# Tuning a helical minibinder against a Pleosporales protein

The starting design is a 71-residue minibinder that lays two helices against a largely helical site on its target, a fungal N-terminal domain-containing protein from Pleosporales. The target sequence may cover just one domain.

Target: MDPLSVTASILTLITVAGSILQQLENVKSRLDAQSELLNIMNTVTDLQATLIVVRDEDDALRNSTIPAARLAYETLPNTIGRLQKRLDEVVDFAHAHLLRNGKGLSHLGLSARRKKQLVDIRDSISDAHRNLQLVLLSANLLAYSNHYLVFQPVRKLITS

Starting design: SEAAKKVVEAYKERVAATEEFLKLIEKEDEIDDDDSEEAEELRKKVEVADRKYGFFSKKYIEAIKEERESQ

Predicted complex (target, then binder):
């Protein structure tokens, strides 16, 4: 994936993440999957914040002289592709199971199978989000922003 | 910087709102009688926690945007 495609893809992901957050906000209190929806919304919020930083630091990432950062940058197209796939799955899930004609479902709308599907999608987004954070960390670009993006506990990274 | 401190503050506020919201949802799920006074009180608290979560989530993204613009 060339640099212009990376930049365009990041901008698209930021927009899609915002749209997902807006849609889920409208329905989360009406469904019996409030905790699952809240967890996805938190993960997508953290992803959006990280994507904004990646967007702003694109030149620094491409031009880094740190060997680990250059290696990590090479994984970025794959990580973007995985994020696009998983965010598309959230959109498709919402249209299929959470919304009807732009409206939320009744309060008792999701089976245990569908709730598990939400958890699996959220976990996959979280994994790909962590890879974005590692790209920024390897380039020393999160040192300034680490406190403000507030990493998940390092213990989660080690035990994953 | 002041913008950076706002991001850290907003993140802490969002986390606290999330934890409170999840605890209330868990308590609501433990009630067998959906028509009880206890269930009704919890639903009201869940609604308040839901609004707080929405407010602090937006505040966090705004703080991120402001911090990036200050650079």
């Amino acid at each position: 994936m060339d640099p212009l495609s990376v930049t365009a893809s990041i901008l698209t992901l930021i927009t899609v993440a915002g749209s997902i957050l807006q849609q889920l906000e409208n329905v989360k209190s009406r469904l019996d999957a409030q905790s699952e929806l809240l967890n996805i919304m938190n993960t997508v919020t953290d992803l959006q914040a990280t994507l904004i930083v990646v967007r702003d630091e694109d030149d620094a990432l491409r031009n880094s002289t740190i060997p680990a950062a250059r290696l990590a940058y090479e994984t970025l197209p794959n990580t973007i592709g995985r994020l696009q796939k998983r965010l598309d799955e959230v959109v498709d899930f919402a249209h299929a199971h959470l919304l009807r004609n732009g409206k939320g479902l009744s309060h008792l709308g999701l089976s245990a199978r569908r709730k598990k599907q939400l958890v699996d999608i959220r976990d996959s987004i979280s994994d790909a989000h962590r890879n974005l954070q590692l790209v920024l960390l390897s380039a020393n670009l999160l040192a300034y922003s680490n406190h403000y993006l507030v990493f998940q506990p390092v213990r989660k990274l080690i035990t994953s | 910087s002041e913008a950076a401190k706002k991001v850290v503050e907003a993140y802490k506020e969002r986390v606290a709102a999330t934890e409170e919201f999840l605890k209330l949802i868990e308590k609501e799920d433990e009630i067998d009688d959906d028509d009880s006074e206890e269930a009704e009180e919890l639903r009201k608290k869940v609604e308040v926690a839901d609004r707080k979560y929405g407010f602090f989530s937006k505040k966090y993204i705004e703080a991120i945007k402001e911090e990036r613009e200050s650079q």

On the binder's first helix, Phe21, Leu22 and Ile25 cover the area around target Gln34, Ser35 and Leu38. Thr18 hydrogen-bonds to target Asn42, Arg14 pairs with target Asp46, and Val8 and Tyr11 reach target Tyr148 and Val150. The second helix runs from Asp50, beside target Lys28, past target Thr45, Ala49 and Ile52, to Arg68, which pairs with target Asp56 and Glu57.

All structures and binding outcomes here are computational estimates, and none has been measured. Each variant is built on, and compared with, the best design so far: the parent.

## 1. E67I

How would E67I change the interaction with the target?

Result: It is predicted to weaken it. Neither Glu nor Ile at this second-helix position makes steady contact. The binder shifts, and its Phe21 and Ser57 gain contacts with target Gln34 and Thr45, so the contacts leave the loss unexplained.

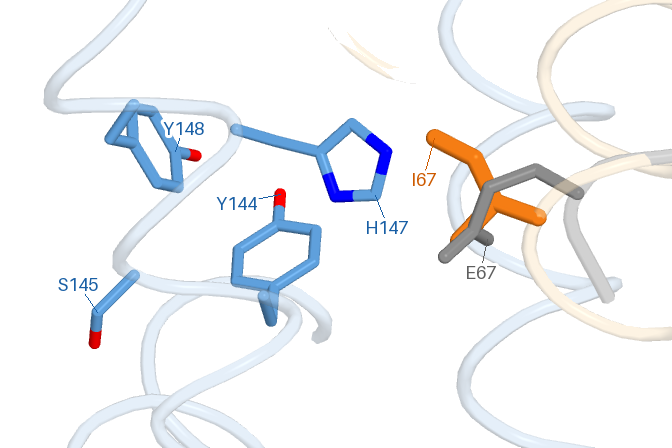
E67I near target Tyr144, Ser145, His147 and Tyr148, with the old side chain gray, the new one orange and target residues blue. Here and below, any dashes link polar atoms that lie close in one sampled model; the text counts only contacts that most of the models share.

## 2. Y11H

Would the binder bind better or worse after Y11H?

Result: Much worse, by prediction. The parent's Tyr11 rests against target Val150, whereas the variant finds no reliable placement. A smaller, more polar ring may be a poor substitute there.

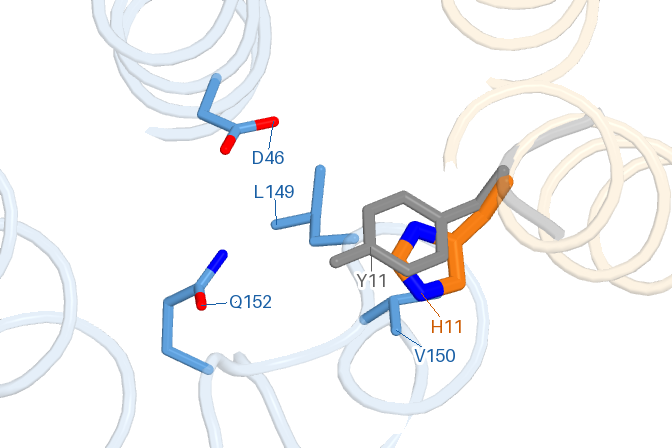
Y11H laid onto the parent's pose, near target Asp46, Leu149 and Val150.

## 3. V8F+Y11F

Is complex formation favoured or disfavoured by V8F+Y11F?

Result: Strongly disfavoured in the model. These first-helix residues originally touch target Tyr148 and Val150, but now the binding arrangement is uncertain. Added bulk at 8, the missing hydroxyl at 11, or both could be responsible.

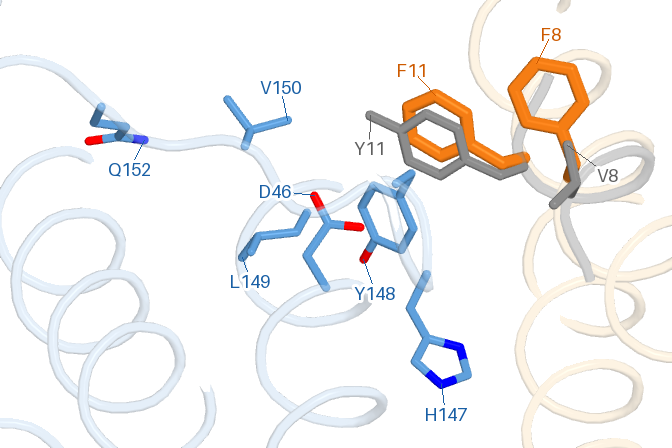
V8F+Y11F near target Asp46, Tyr148, Leu149 and Val150.

## 4. L22I+V46I

Is L22I+V46I predicted to improve on the parent?

Result: No, it is a large step backward. In the parent, Leu22 sits against target Ser35 and Leu38, while binder Val46 only grazes target Gln34. The variant has no dependable pose. Isoleucine branches closer to the backbone than leucine and may fit poorly at 22, but neither change is tested alone.

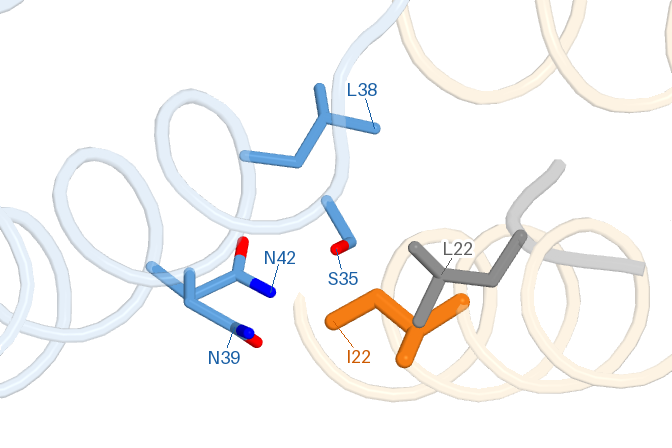
L22I near target Ser35, Leu38, Asn39 and Asn42.

## 5. Y53F

What would Y53F do to the interaction?

Result: It is expected to weaken it greatly. Binder Tyr53, on the second helix, lies against target Leu38 and Asn42 and hydrogen-bonds to the latter. Phenylalanine lacks only the hydroxyl, yet the model can no longer place the binder with confidence, suggesting that this bond matters.

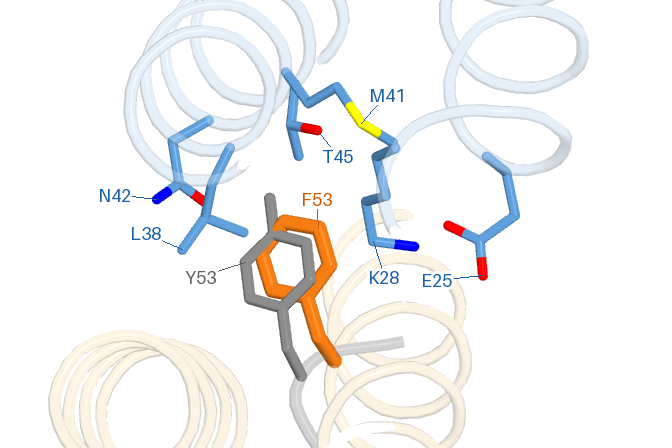
Y53F near target Lys28, Leu38, Met41 and Asn42.

## 6. F21L

Does the binder fare better or worse with F21L?

Result: Better, in the prediction. Phe21 touches target Lys28 and Leu38, while Leu21 keeps only the hydrophobic partner, Leu38. Elsewhere, binder Lys58 gains a salt bridge to target Glu25, and binder Asp50 no longer sits close to that same negative charge. The smaller side chain may let this end settle more comfortably. F21L is carried forward.

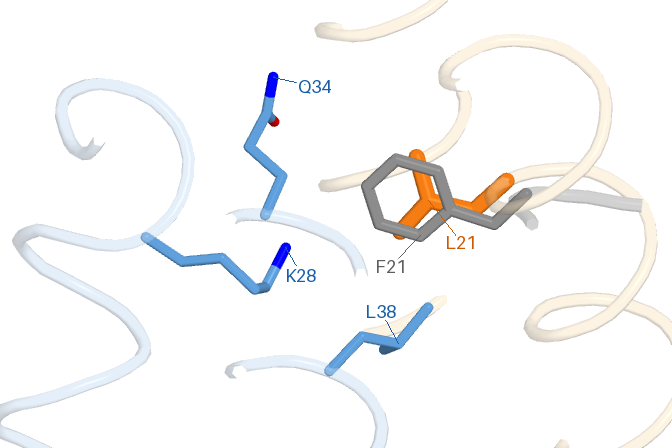
F21L near target Lys28, Gln34 and Leu38.

## 7. R68P

Does R68P favour or disfavour the complex?

Result: It heavily disfavours the modelled complex. Arg68 lies against target Val53 and Asp56 and forms salt bridges with Asp56 and Glu57. Proline holds no steady contact, and the binder adopts a different pose. Besides removing the charge, proline probably disrupts the end of the second helix.

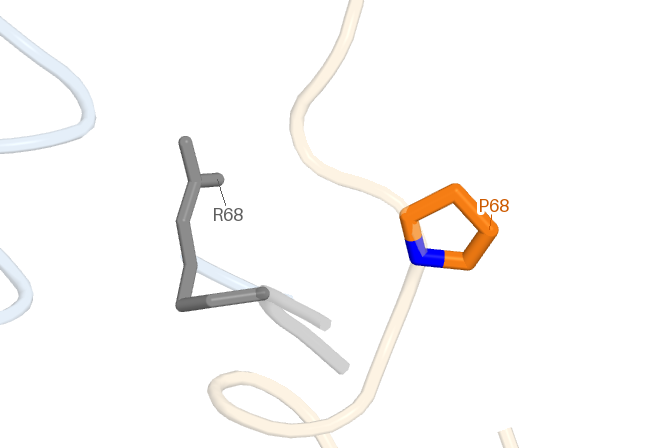
R68P with the parent laid onto the new pose, where no target residue is close enough to be drawn.

## 8. I61S

Would I61S be an improvement on the parent?

Result: No, a major predicted setback. Ile61 covers target Thr45, Gln48 and Ala49, and small, polar serine loses hold of them. The binder shifts, bringing its Tyr11 onto target Thr45, Asp46 and Ala49 but breaking the bonds from its Arg14 and Tyr53 to target Asn42, and from Arg14 to target Asp46. Isoleucine's bulk seems to keep the helices in register with the target.

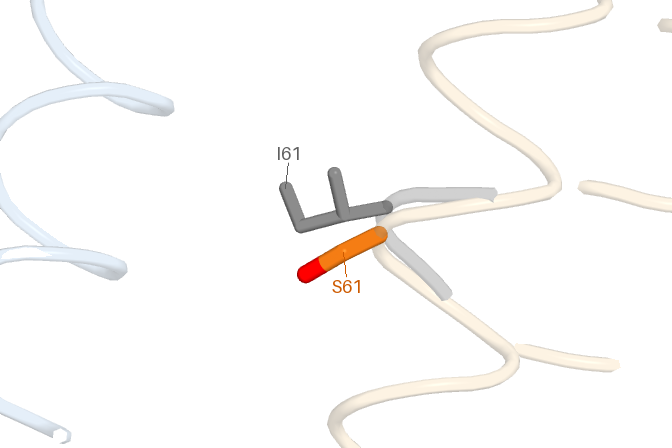
I61S with the parent laid onto the new pose, where no target residue is close enough to be drawn.

## 9. Y11R+V15N

How would Y11R+V15N affect the interaction?

Result: The pair is predicted to strengthen it. In this parent, Tyr11 has no steady contact, whereas Arg11 forms a salt bridge with target Asp46 and rests against target Leu149. Position 15 makes no lasting contact either way. As the pose adjusts, binder Tyr60 gains a hydrogen bond to Asp46, though binder Lys58 loses its bridge to target Glu25 and binder Asp50 moves back near it.

The new charge pair is a plausible cause, but the changes arrive together. Both are carried forward.

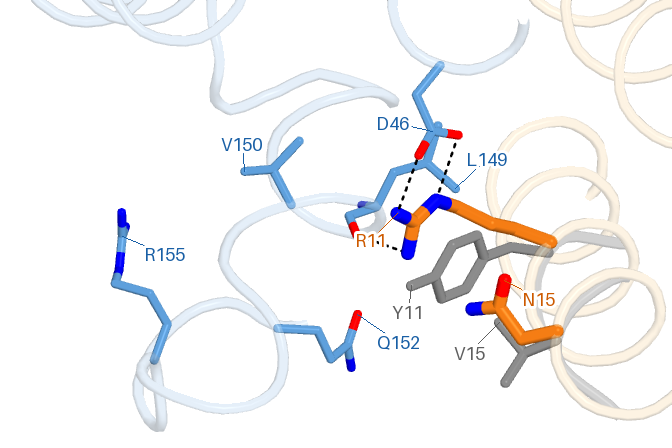
Y11R+V15N near target Asp46, Leu149, Val150 and Gln152.

## 10. D50S

Would binding be better or worse after D50S?

Result: Neither; the prediction is similar. Binder Asp50 is attracted to target Lys28 but sits near the like-charged target Glu25. Serine hydrogen-bonds to Lys28 instead, and the pose shifts. Losing an attraction and a repulsion together may cancel out. The parent stays.

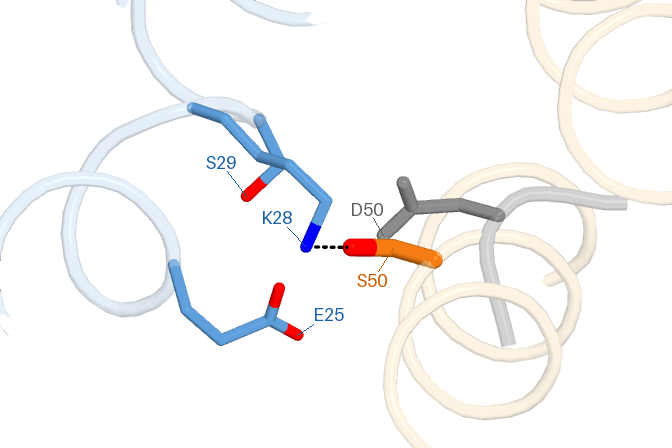
D50S near target Glu25, Lys28 and Ser29.

## 11. Y53Q

Is complex formation helped or hindered by Y53Q?

Result: Severely hindered, according to the model. Glutamine hydrogen-bonds to target Asn42 and Lys28 and still touches target Leu38, but loses tyrosine's packing against Lys28 and Asn42. The binder moves, and its Arg11 loses the bridge to target Asp46. Together with Y53F, this suggests that the position needs both the ring and its hydroxyl.

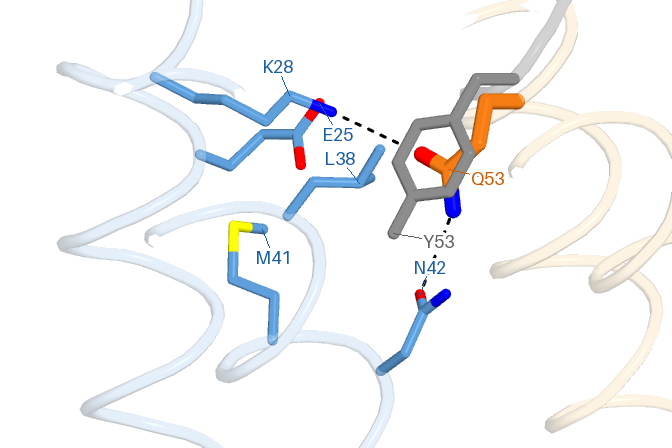
Y53Q near target Lys28, Leu38, Met41 and Asn42.

## 12. E67Y

Is E67Y expected to improve on the parent?

Result: No, it falls far behind. Binder Glu67 has no steady partner, and tyrosine merely brushes target Val53 as the pose shifts. Again the contacts explain little. Since isoleucine also loses here, glutamate's charge may help indirectly.

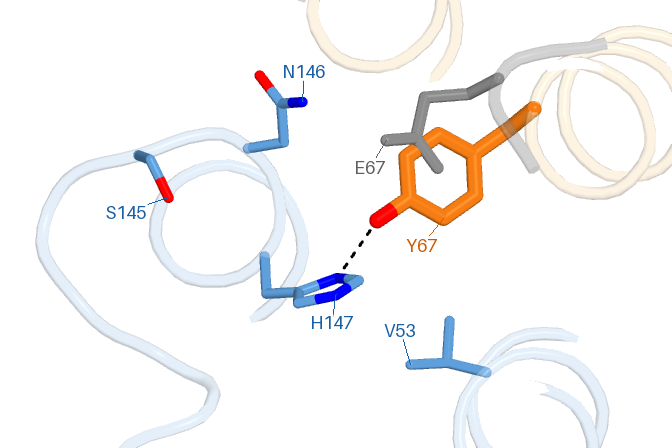
E67Y near target Val53, Ser145, Asn146 and His147.

## 13. D50S+Y60F

How would D50S+Y60F change the interaction?

Result: Predicted binding hardly changes. Ser50 again trades the salt bridge to target Lys28 for a hydrogen bond. Phe60 keeps tyrosine's packing on target Thr45 and Ala49 but drops its hydrogen bond to target Asp46. Because D50S alone is neutral, this hydroxyl looks dispensable. Neither change is kept.

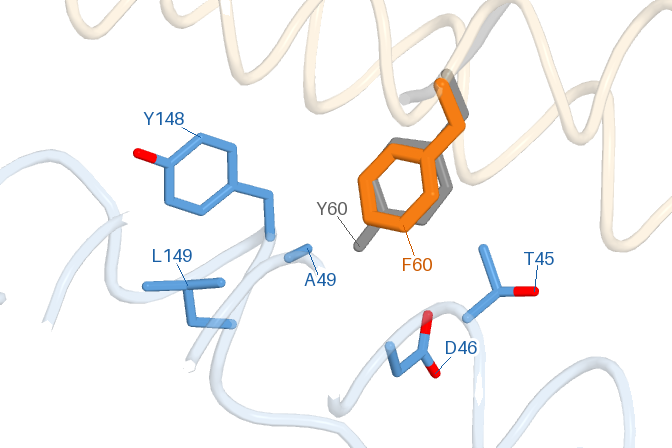
Y60F near target Thr45, Asp46, Ala49 and Leu149.

## 14. R68K

Would the binder do better or worse with R68K?

Result: Worse, the model suggests. Lysine keeps the salt bridge to target Glu57 and still touches target Asp56, but loses the bridge to Asp56 and the contact with target Val53. Binder Lys65 gains a contact with target Ile52. Arginine's broad charged group appears better suited to spanning neighbouring acids.

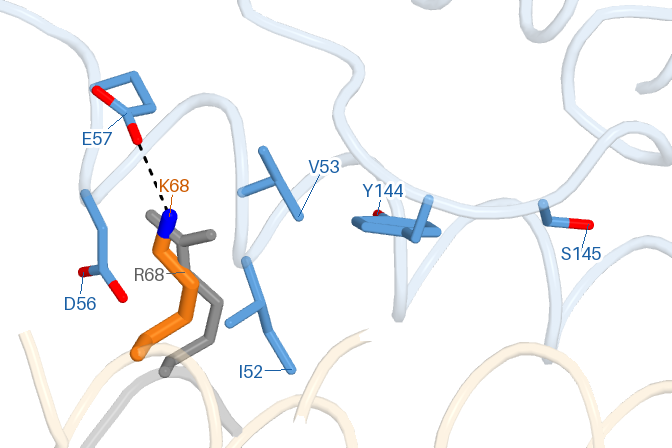
R68K near target Ile52, Val53, Asp56 and Glu57.

## 15. R11L

Is the complex favoured or disfavoured by R11L?

Result: Sharply disfavoured, as computed. Leucine lies against target Thr45, Asp46 and Ala49 but cannot replace arginine's salt bridge to Asp46. The binder shifts, its Arg14 also loses Asp46, and its Thr18 loses the hydrogen bond to target Asn42. Hydrophobic contact seems a poor exchange for charge pairing here.

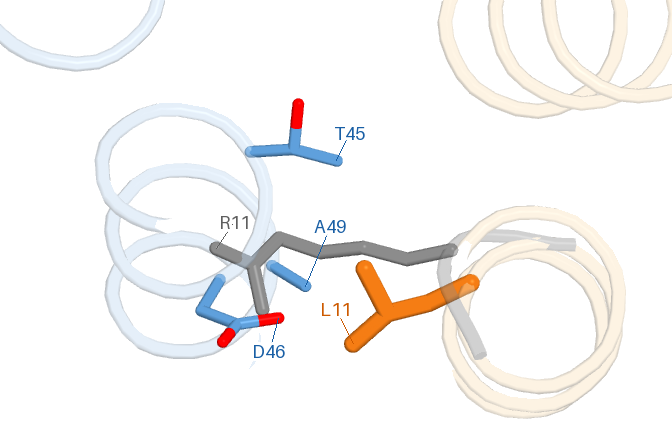
R11L with the parent laid onto the new pose, near target Thr45, Asp46 and Ala49.

## 16. R14H

Is R14H a predicted improvement on the parent?

Result: No, a long step backward. Arg14 rests on target Asn42 and pairs with target Asp46, while histidine only skims target Asn42 and Thr45. In the shifted pose, binder Tyr53 also loses its hold on Asn42. Shorter and mostly uncharged, histidine probably cannot anchor this polar patch.

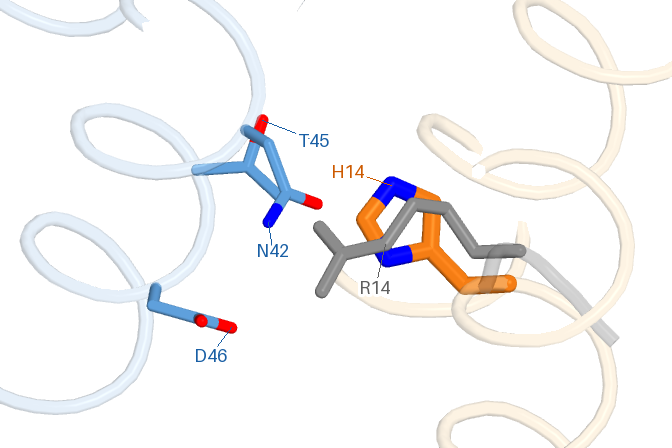
R14H near target Asn42, Thr45 and Asp46.

## 17. I64V

What effect would I64V have on the interaction?

Result: It is expected to strengthen it. Both side chains at this second-helix position touch target Ala49 and Ile52, and farther away binder Asp50 is no longer close to target Glu25. The slightly smaller valine may fit more easily, though the contacts offer no clear explanation. I64V is carried forward.

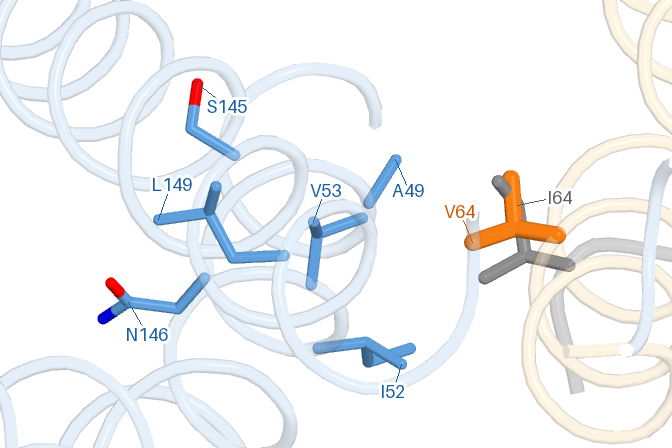
I64V near target Ala49, Ile52, Val53 and Leu149.

## 18. G54S+S57T

Would the binder bind better or worse after G54S+S57T?

Result: Neither; predicted binding is about the same. Glancing contacts on the second helix become firmer: Ser54 hydrogen-bonds to target Glu25, and Thr57 presses against target Thr45. However, binder Asp50 returns near Glu25 and binder Tyr60 loses its packing on target Asp46, which may offset the gains. The parent stays.

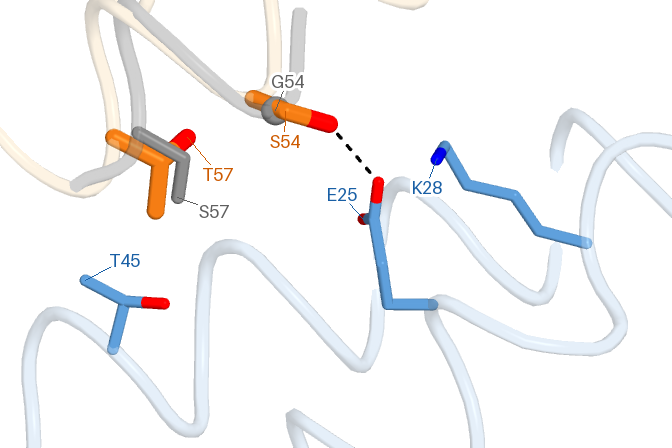
G54S+S57T near target Glu25, Lys28 and Thr45.

## What this target wants

The best design carries Y11R+V15N+F21L+I64V. It is predicted to bind far better than the start, with a confidently modelled interface.

Final design: SEAAKKVVEARKERNAATEELLKLIEKEDEIDDDDSEEAEELRKKVEVADRKYGFFSKKYIEAVKEERESQ

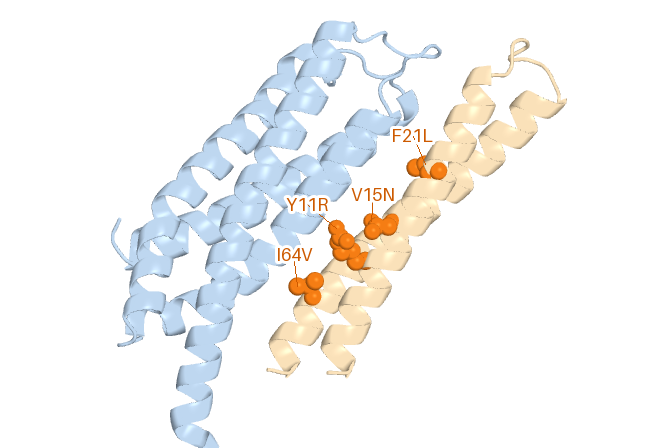
The final complex, with the target pale blue, the binder pale orange and side chains that differ from the start as orange spheres.

The predictions favour a polar centre, with binder Arg11 and Arg14 pairing with target Asp46, and binder Arg14, Thr18 and Tyr53 hydrogen-bonding to target Asn42. At the far end, binder position 68 does best as arginine, spanning target Asp56 and Glu57.

Around these, the predictions favour moderately sized hydrophobic side chains: binder Leu21 and Leu22 on target Leu38, Ile61 over target Thr45 and Ala49, and Val64 against target Ala49 and Ile52. Binder position 50 tolerates serine, and alongside it position 60 tolerates phenylalanine.

They argue against histidine or leucine at binder position 11, histidine at 14, losing either the ring or the hydroxyl at 53, serine at 61, and lysine or proline at 68. The paired changes V8F+Y11F and L22I+V46I also fare badly, as does replacing binder Glu67 with isoleucine or tyrosine, even though that glutamate has no steady contact with the target.